Target, acyl carrier protein from a Betaproteobacteria bacterium: MRIDADLPDLAVYDEIITIFVERLNVTVPSLDADLLASGVLDSLALVELLVQLEGRYGIQIALETLDFDDFRSVAAIAAFIARERANGAKVQPLQ

Starting antibody Fv, numbered sequentially along each chain: VH: QVQLVQSGAEVKKPGASVKVSCKASGYTFNSYLSVWVRQAPGQGLEWMGDLLVVVGATFYSENFKGRVTMTRDTSTSTVYMELSSLRSEDTAVYYCARLNVETRSIEHWGQGTLVTVSS VL: DIQMTQSPSSLSASVGDRVTITCQASQDISGELSWYQQKPGKAPKLLIYYADNLADGVPSRFSGSGSGQDYTLTISSLQPEDFATYYCLQSKSGPRTFGQGTKLEIK

Modelled complex:
Amino acid sequence: MRIDADLPDLAVYDEIITIFVERLNVTVPSLDADLLASGVLDSLALVELLVQLEGRYGIQIALETLDFDDFRSVAAIAAFIARERANGAKVQPLQ
Amino acid sequence: QVQLVQSGAEVKKPGASVKVSCKASGYTFNSYLSVWVRQAPGQGLEWMGDLLVVVGATFYSENFKGRVTMTRDTSTSTVYMELSSLRSEDTAVYYCARLNVETRSIEHWGQGTLVTVSS
Amino acid sequence: DIQMTQSPSSLSASVGDRVTITCQASQDISGELSWYQQKPGKAPKLLIYYADNLADGVPSRFSGSGSGQDYTLTISSLQPEDFATYYCLQSKSGPRTFGQGTKLEIK
Repeated sequence: MRIDADLPDLAVYDEIITIFVERLNVTVPSLDADLLASGVLDSLALVELLVQLEGRYGIQIALETLDFDDFRSVAAIAAFIARERANGAKVQPLQ
Repeated sequence: QVQLVQSGAEVKKPGASVKVSCKASGYTFNSYLSVWVRQAPGQGLEWMGDLLVVVGATFYSENFKGRVTMTRDTSTSTVYMELSSLRSEDTAVYYCARLNVETRSIEHWGQGTLVTVSS
Repeated sequence: DIQMTQSPSSLSASVGDRVTITCQASQDISGELSWYQQKPGKAPKLLIYYADNLADGVPSRFSGSGSGQDYTLTISSLQPEDFATYYCLQSKSGPRTFGQGTKLEIK
């Protein structure tokens, strides 16, 4: 039975932080730290992050529905992944 | 064959705006960083900003923040750079370019667009 | 912001000479540096990426080296077609910054 909340799995927070440390070579100060305004997440880092998220979680980023605020913090990214995975558990149109 | 084709040269008066287009062909439009760089006559290269096409995120140079807007039209594979409140110092060749995220280098450049700002 | 300082600003050399151009970053950029050649009236052309990787179609007389803050472009045997201005670019972090350029003139 699937957990019925859209809240992020705690393991997802750890996985995202690991991407930042290992792939982006940065340490995240806190889950709510503003990654865009602080410059931690610049253009190249954001590209690498999107690639890692798509590959790791099997999500497909829909250009027209993407909200940049979803990438403003680790907490926001985790919530985004939880929403996308919940949508993926439902029947979706073929891509 | 990757190609970046820019709109033609423009002559503007101080205080006006200019919007330069850059049409991409020959690769997946949404998988690359669009980069804008300018070069004043006899001067070096100056980064203006990045547009991450897949999400529409923009990263502007502080020298242009507040005056520059970069946008995309995914249906026509075109990116735009608009610079407002033009001054004579904005006279330059404006390049669109594509950064390859794997090599972290600018592999492809448009032909450049001369913008002349004069009274 | 990471500043890039190129040396020299201009250089005259003869065909066949070995030429070196340097870029110094204001902080460690971990090899995330690229070199560009620009001829008058033309867009820049990529020569070297990731400090020492030769871009496709670039003659093997061009090479790059360096790490940390200090990077070098070398032309091992200067040819007449190498007359141009050369730029480095750091891509370690935003904002992206170019060196001020090095104008290479052939004697």

All structures and outcomes here are computed rather than measured, so real binding may differ.

## Mutant 1

Do heavy-chain V53T and R104W, with light-chain K92Y, undermine the starting design?

Result: Yes, they are predicted to undermine it. Two positive side chains become aromatic and a valine becomes more polar. Neither design has a reliable placement on the target, so contacts cannot explain the decline. The starting design stays.

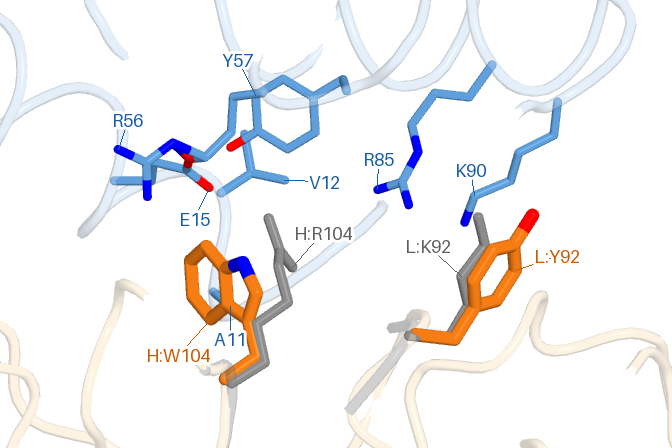
Heavy-chain R104W and light-chain K92Y near target E15, R56 and Y57, with the old binder overlaid on the new pose (old side chains gray, new ones orange, target residues blue). In every panel, a dashed line is a polar contact in that particular model; the text follows the consensus of the predictions, so the two can differ.

## Mutant 2

Is binding impaired by heavy-chain D50G and V53S?

Result: Yes, predicted binding is impaired. CDR-H2 gives up a negative charge and a branched hydrophobic side chain, and its position on the target remains uncertain. Neither substitution is kept.

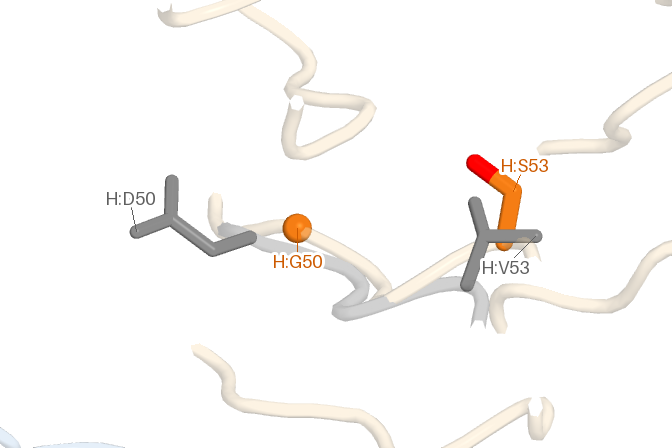
Heavy-chain D50G and V53S, with the old binder overlaid on the new pose and no target residue close enough to draw.

## Mutant 3

Do heavy-chain V54I and F59S make a better or a worse binder?

Result: A worse binder, by prediction. One CDR-H2 side chain grows slightly while another loses its aromatic ring. There are no dependable contacts to interpret, and both substitutions are dropped.

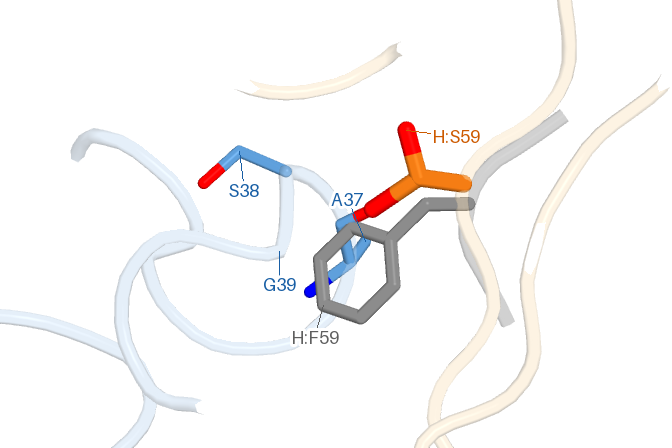
Heavy-chain F59S near target A37, S38 and G39, with the old binder overlaid on the new pose.

## Mutant 4

What do heavy-chain D50S and L52I do to the interaction with the target?

Result: They are expected to loosen it. Serine removes a charge from CDR-H2, and isoleucine moves a branch closer to the backbone. With no settled binding arrangement, the cause is unclear. The starting design remains the best design so far.

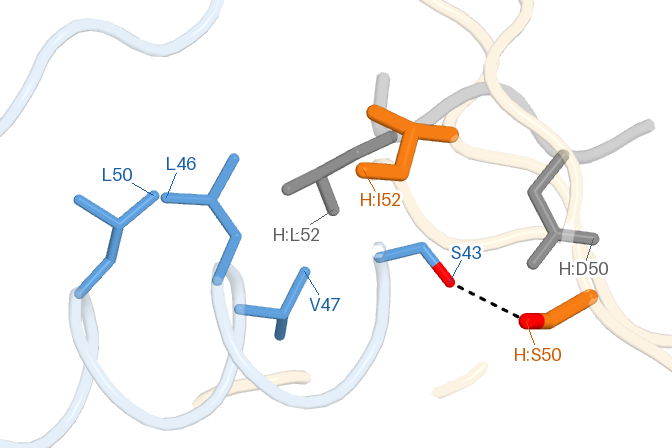
Heavy-chain L52I and D50S beside target S43, L46, V47 and L50.

## Mutant 5

How do heavy-chain V55F and A57I alter the way the binder recognises the target?

Result: Predicted recognition improves, and a credible pose emerges. In CDR-H2, F55 lies against target L50, L66, D67, F68 and F71, while I57 also meets target F68. The larger hydrophobic side chains probably suit this mostly nonpolar patch, though their contributions cannot be separated. Both are carried forward.

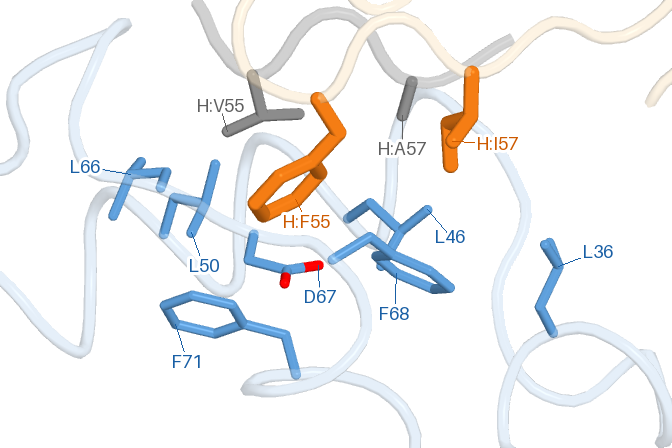
Heavy-chain V55F and A57I among target L36, L50, L66, F68 and F71.

## Mutant 6

Do heavy-chain Y32E and D50T, with light-chain S93A, undermine what the best design so far does well?

Result: Yes, severely, according to the prediction. Beforehand, heavy-chain D50 hydrogen-bonds to target S43, heavy-chain Y32 has no consistent contact, and light-chain S93 only grazes target D42. The mutant has no reliable pose and is discarded. Losing the aspartate's bond is a plausible cause, but it is not tested alone.

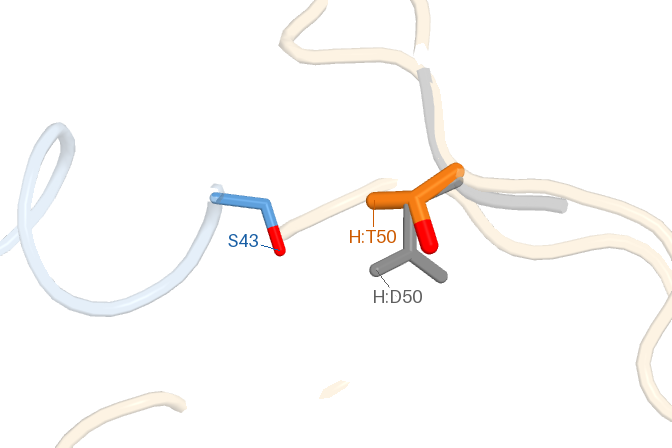
Heavy-chain D50T beside target S43, with the mutant overlaid on the earlier pose.

## Mutant 7

Is binding impaired by heavy-chain L52P and V53T?

Result: Yes, modelled binding is impaired. Heavy-chain L52 rests on L46 and V47 of a target helix, while heavy-chain V53 makes no lasting contact. After the substitutions, the placement becomes uncertain. Proline may remove useful packing or distort CDR-H2. Neither is kept.

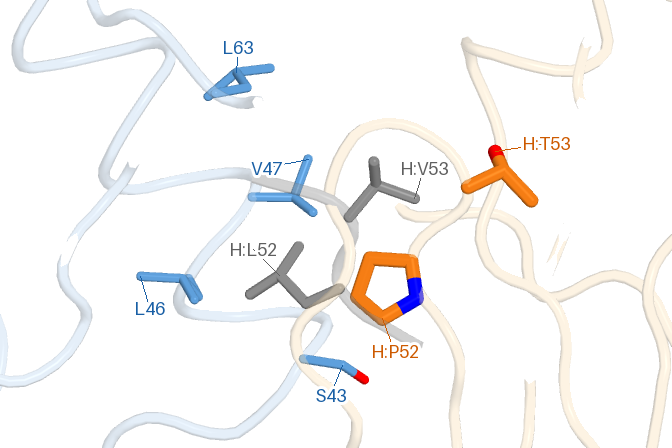
Heavy-chain L52P and V53T near target S43, L46, V47 and L63.

## Mutant 8

Do heavy-chain F29V and F55D, with light-chain S93N, make a better or a worse binder?

Result: A far worse binder is predicted. The heavy chain loses the F29 ring that meets target L50 and the F55 ring that sits among target L50, L66, F68 and F71, and no clear pose survives. Aspartate probably suits that oily patch poorly, especially beside the negative target D67, although the other substitutions may contribute. All three are dropped.

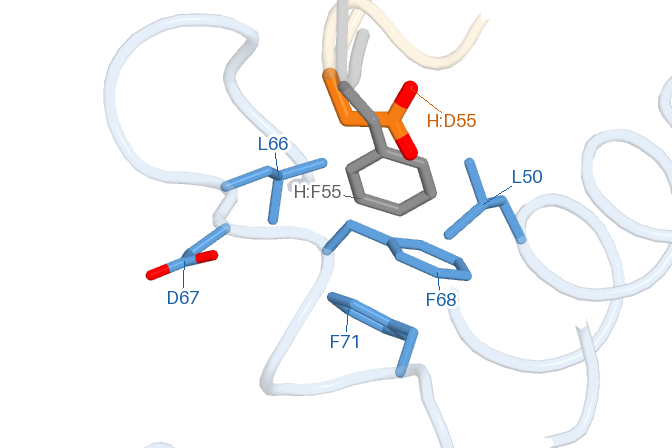
Heavy-chain F55D near target L50, L66, D67, F68 and F71, with the mutant overlaid on the earlier pose.

## Mutant 9

What do light-chain S93H and R96N do to the interaction?

Result: Nothing notable; the predicted interaction holds. Light-chain H93 brushes target D42 just as serine does. Light-chain R96 hydrogen-bonds to target S43 and leans on target L44, whereas N96 keeps neither contact, which suggests that the arginine is dispensable. The best design so far is unchanged.

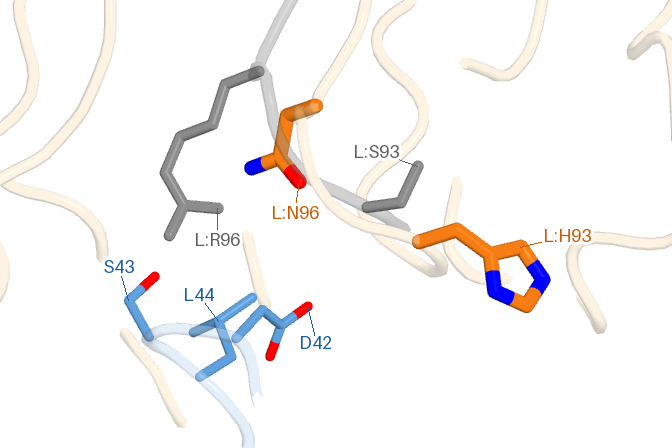
Light-chain R96N and S93H near target D42, S43 and L44.

## Mutant 10

How do heavy-chain D50S and V53M alter recognition?

Result: Computed recognition worsens sharply. The mutant cannot be placed reliably and is set aside. Of the two original residues, only D50 has a steady target contact, including its hydrogen bond to S43. Serine may be too short to replace it, though the methionine could also disturb the loop.

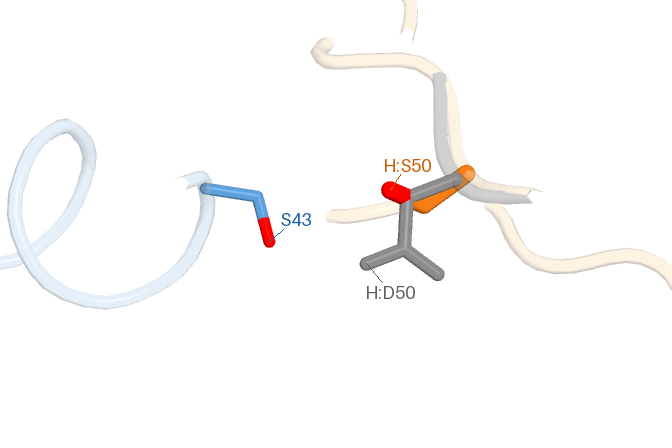
Heavy-chain D50S beside target S43, with the mutant overlaid on the earlier pose.

## Mutant 11

Do light-chain G94I and R96M undermine the best design so far?

Result: No, they are predicted to build on it. Where glycine hardly reaches target D42, I94 in CDR-L3 presses against target D42 and L44 and makes a backbone hydrogen bond to D42. Light-chain M96 gives up the bond to target S43 but retains contact with L44. Heavy-chain V101 also trades target L44 for V51. A more hydrophobic setting for target L44 may explain the gain, and both substitutions are kept.

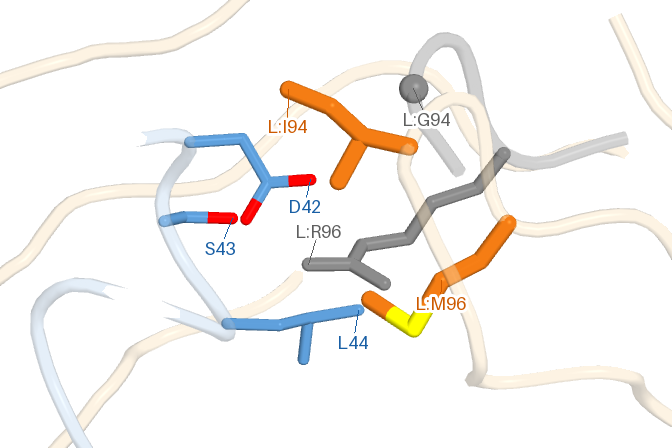
Light-chain G94I and R96M beside target D42, S43 and L44.

## Mutant 12

Is binding impaired by heavy-chain Y32L, D50E and L52Y?

Result: Yes, expected binding is greatly impaired, and the pose becomes uncertain. Glutamate keeps the charge of heavy-chain D50 but may be too long for its bond to target S43. Tyrosine may crowd target L46 and V47, where leucine fits. Neither explanation is isolated, and none of the three is carried forward.

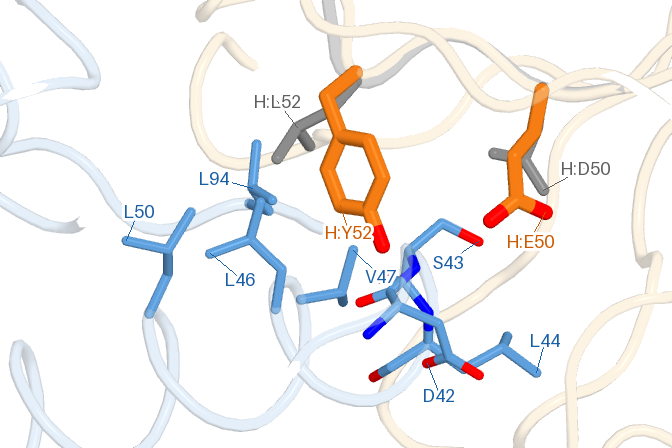
Heavy-chain L52Y and D50E near target S43, L46, V47 and L50, with the mutant overlaid on the earlier pose.

## Mutant 13

Do heavy-chain Y32F and R104D make a better or a worse binder?

Result: Neither; it stays comparable in the prediction. Heavy-chain position 32 has no consistent contact with either ring. In CDR-H3, D104 loses the arginine's packing against target L44 and its hydrogen bond to that residue's backbone, while heavy-chain F59 gains contact with target L46. The lost contacts may be minor or offset by the new one. The substitutions are not adopted.

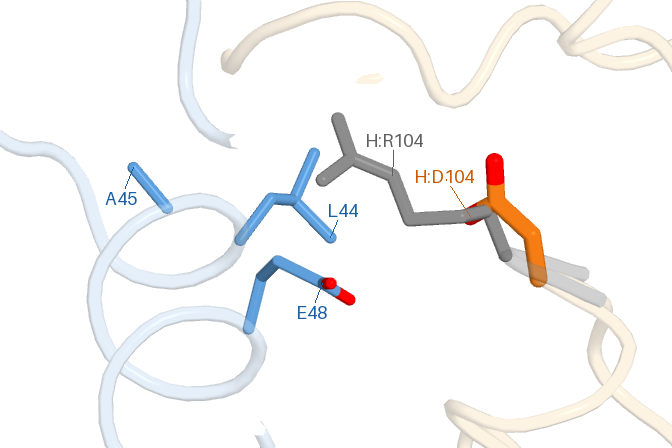
Heavy-chain R104D near target L44, A45 and E48.

## Mutant 14

What do heavy-chain L99F and V101T do to the interaction?

Result: They tighten the modelled interaction. Both CDR-H3 positions keep their partners: F99 meets target L44, and T101 meets target V47 and V51. Elsewhere, packing is lost between heavy-chain L33 and target V47, and between heavy-chain R104 and target L44. The larger ring may fill space better, but the contacts alone do not explain the gain. Both substitutions are kept.

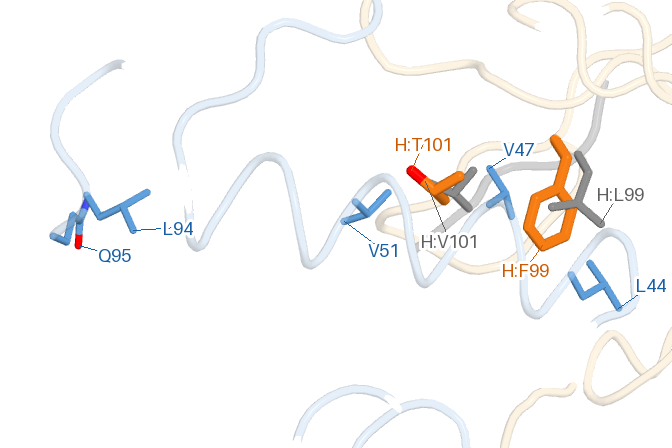
Heavy-chain V101T and L99F beside target L44, V47 and V51.

## Mutant 15

How do heavy-chain D50Q and V54A, with light-chain I94Y, alter recognition?

Result: Predicted recognition becomes far worse, with no dependable pose. Three contact points change together: heavy-chain D50 at target S43, heavy-chain V54 at target I61, and light-chain I94 at target D42 and L44. An altered hydrogen bond, reduced packing or an oversized ring could each contribute. All three are dropped.

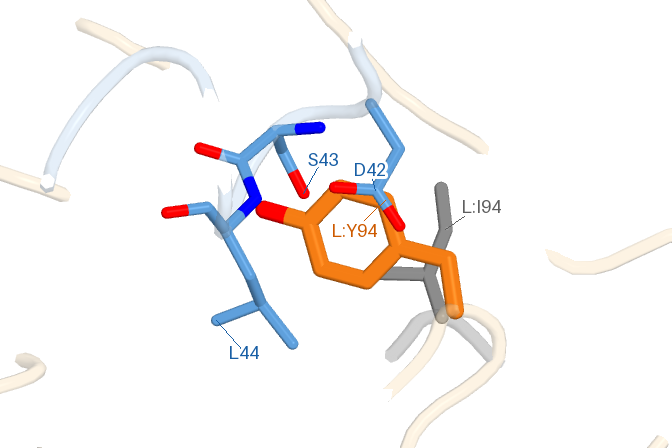
Light-chain I94Y near target D42, S43 and L44, with the mutant overlaid on the earlier pose.

## Mutant 16

Do heavy-chain Y32L and L52V, with light-chain S91T, undermine the best design so far?

Result: No, they are expected to build on it. Heavy-chain V52 keeps target L46 and V47 and exchanges L50 for S43. Heavy-chain Y32 by now rests on target I61, whereas L32 only skims target V47 and L50. Light-chain position 91 grazes target L44 either way.

Elsewhere, heavy-chain Y27 gains target L63 and heavy-chain F29 gains target E54 and I61, while light-chain I94 loses its backbone bond to target D42. The smaller heavy-chain side chains may let CDR-H1 settle more closely. Y32L also appears in the much poorer mutant 12, so its companions seem to matter. All three are carried forward.

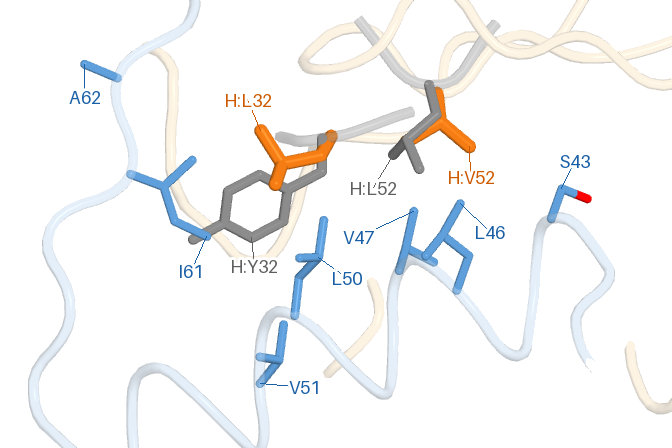
Heavy-chain L52V and Y32L near target S43, L46, V47, L50 and I61.

## Mutant 17

Is binding impaired by heavy-chain F59W and light-chain T91I?

Result: No, predicted binding is preserved. Heavy-chain W59 covers target L36, D42 and S43 just as phenylalanine does, and light-chain I91 still scarcely reaches target L44. Heavy-chain Y27 loses target L63. The added bulk finds no new partners, and neither substitution is kept.

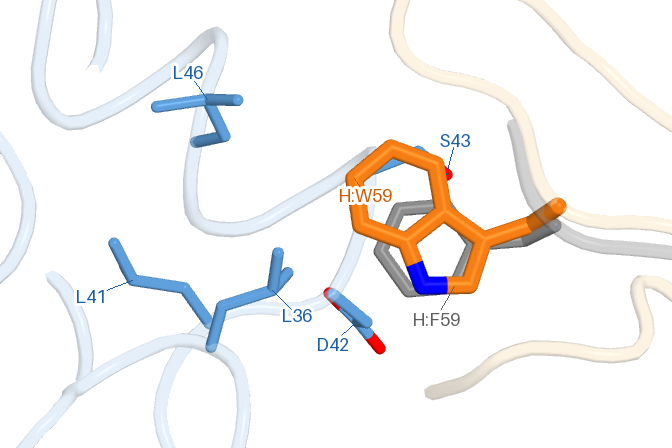
Heavy-chain F59W beside target L36, L41, D42, S43 and L46.

## What the target wants from a binder

The best design overall is mutant 16: VH: QVQLVQSGAEVKKPGASVKVSCKASGYTFNSLLSVWVRQAPGQGLEWMGDLVVVFGITFYSENFKGRVTMTRDTSTSTVYMELSSLRSEDTAVYYCARFNTETRSIEHWGQGTLVTVSS VL: DIQMTQSPSSLSASVGDRVTITCQASQDISGELSWYQQKPGKAPKLLIYYADNLADGVPSRFSGSGSGQDYTLTISSLQPEDFATYYCLQTKSIPMTFGQGTKLEIK

It carries heavy-chain Y32L, L52V, V55F, A57I, L99F and V101T, with light-chain S91T, G94I and R96M. It is predicted to be far better than the starting design, with moderate confidence in its interface.

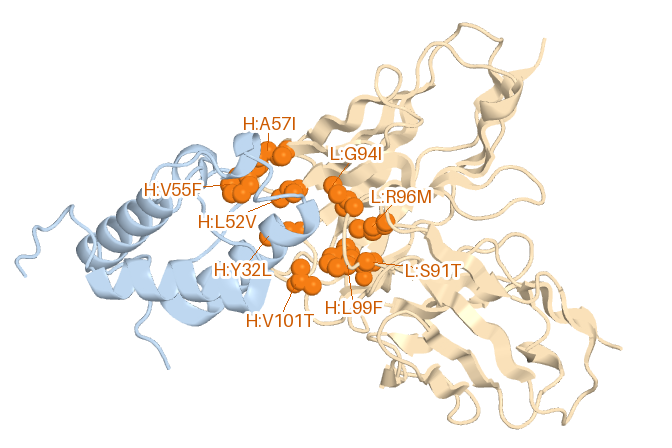
The final complex, with the target pale blue, the binder pale orange and side chains that differ from the start as orange spheres.

The predictions favor broad hydrophobic coverage of the target helix spanning S43 to E54 and the patch beside it. In CDR-H2, that means an aromatic F55 among target L46, L50, L66, F68 and F71, supported by a branched I57 against target L36 and F68. Heavy-chain V54 meets target L63 and L66, and either phenylalanine or tryptophan serves at heavy-chain position 59. The rings of heavy-chain Y27 and F29 extend the coverage to the target loop from Q60 to L63.

Around target L44, the favored side chains are nonpolar: heavy-chain F99 and light-chain I94 and M96. Heavy-chain L33 and the compact V52 and T101 surround target V47.

The polar contact most worth preserving appears to be the hydrogen bond from heavy-chain D50 to target S43. Every mutant replacing that aspartate fares worse, although each carries other substitutions too. Heavy-chain R104 forms a salt bridge with target E48 in the final model, but an earlier design tolerates aspartate there.

The predictions argue against replacing heavy-chain D50, putting a negative charge at heavy-chain position 55, or using proline or tyrosine at heavy-chain position 52. Because these lessons come from combined substitutions, each remains an inference about the individual residue.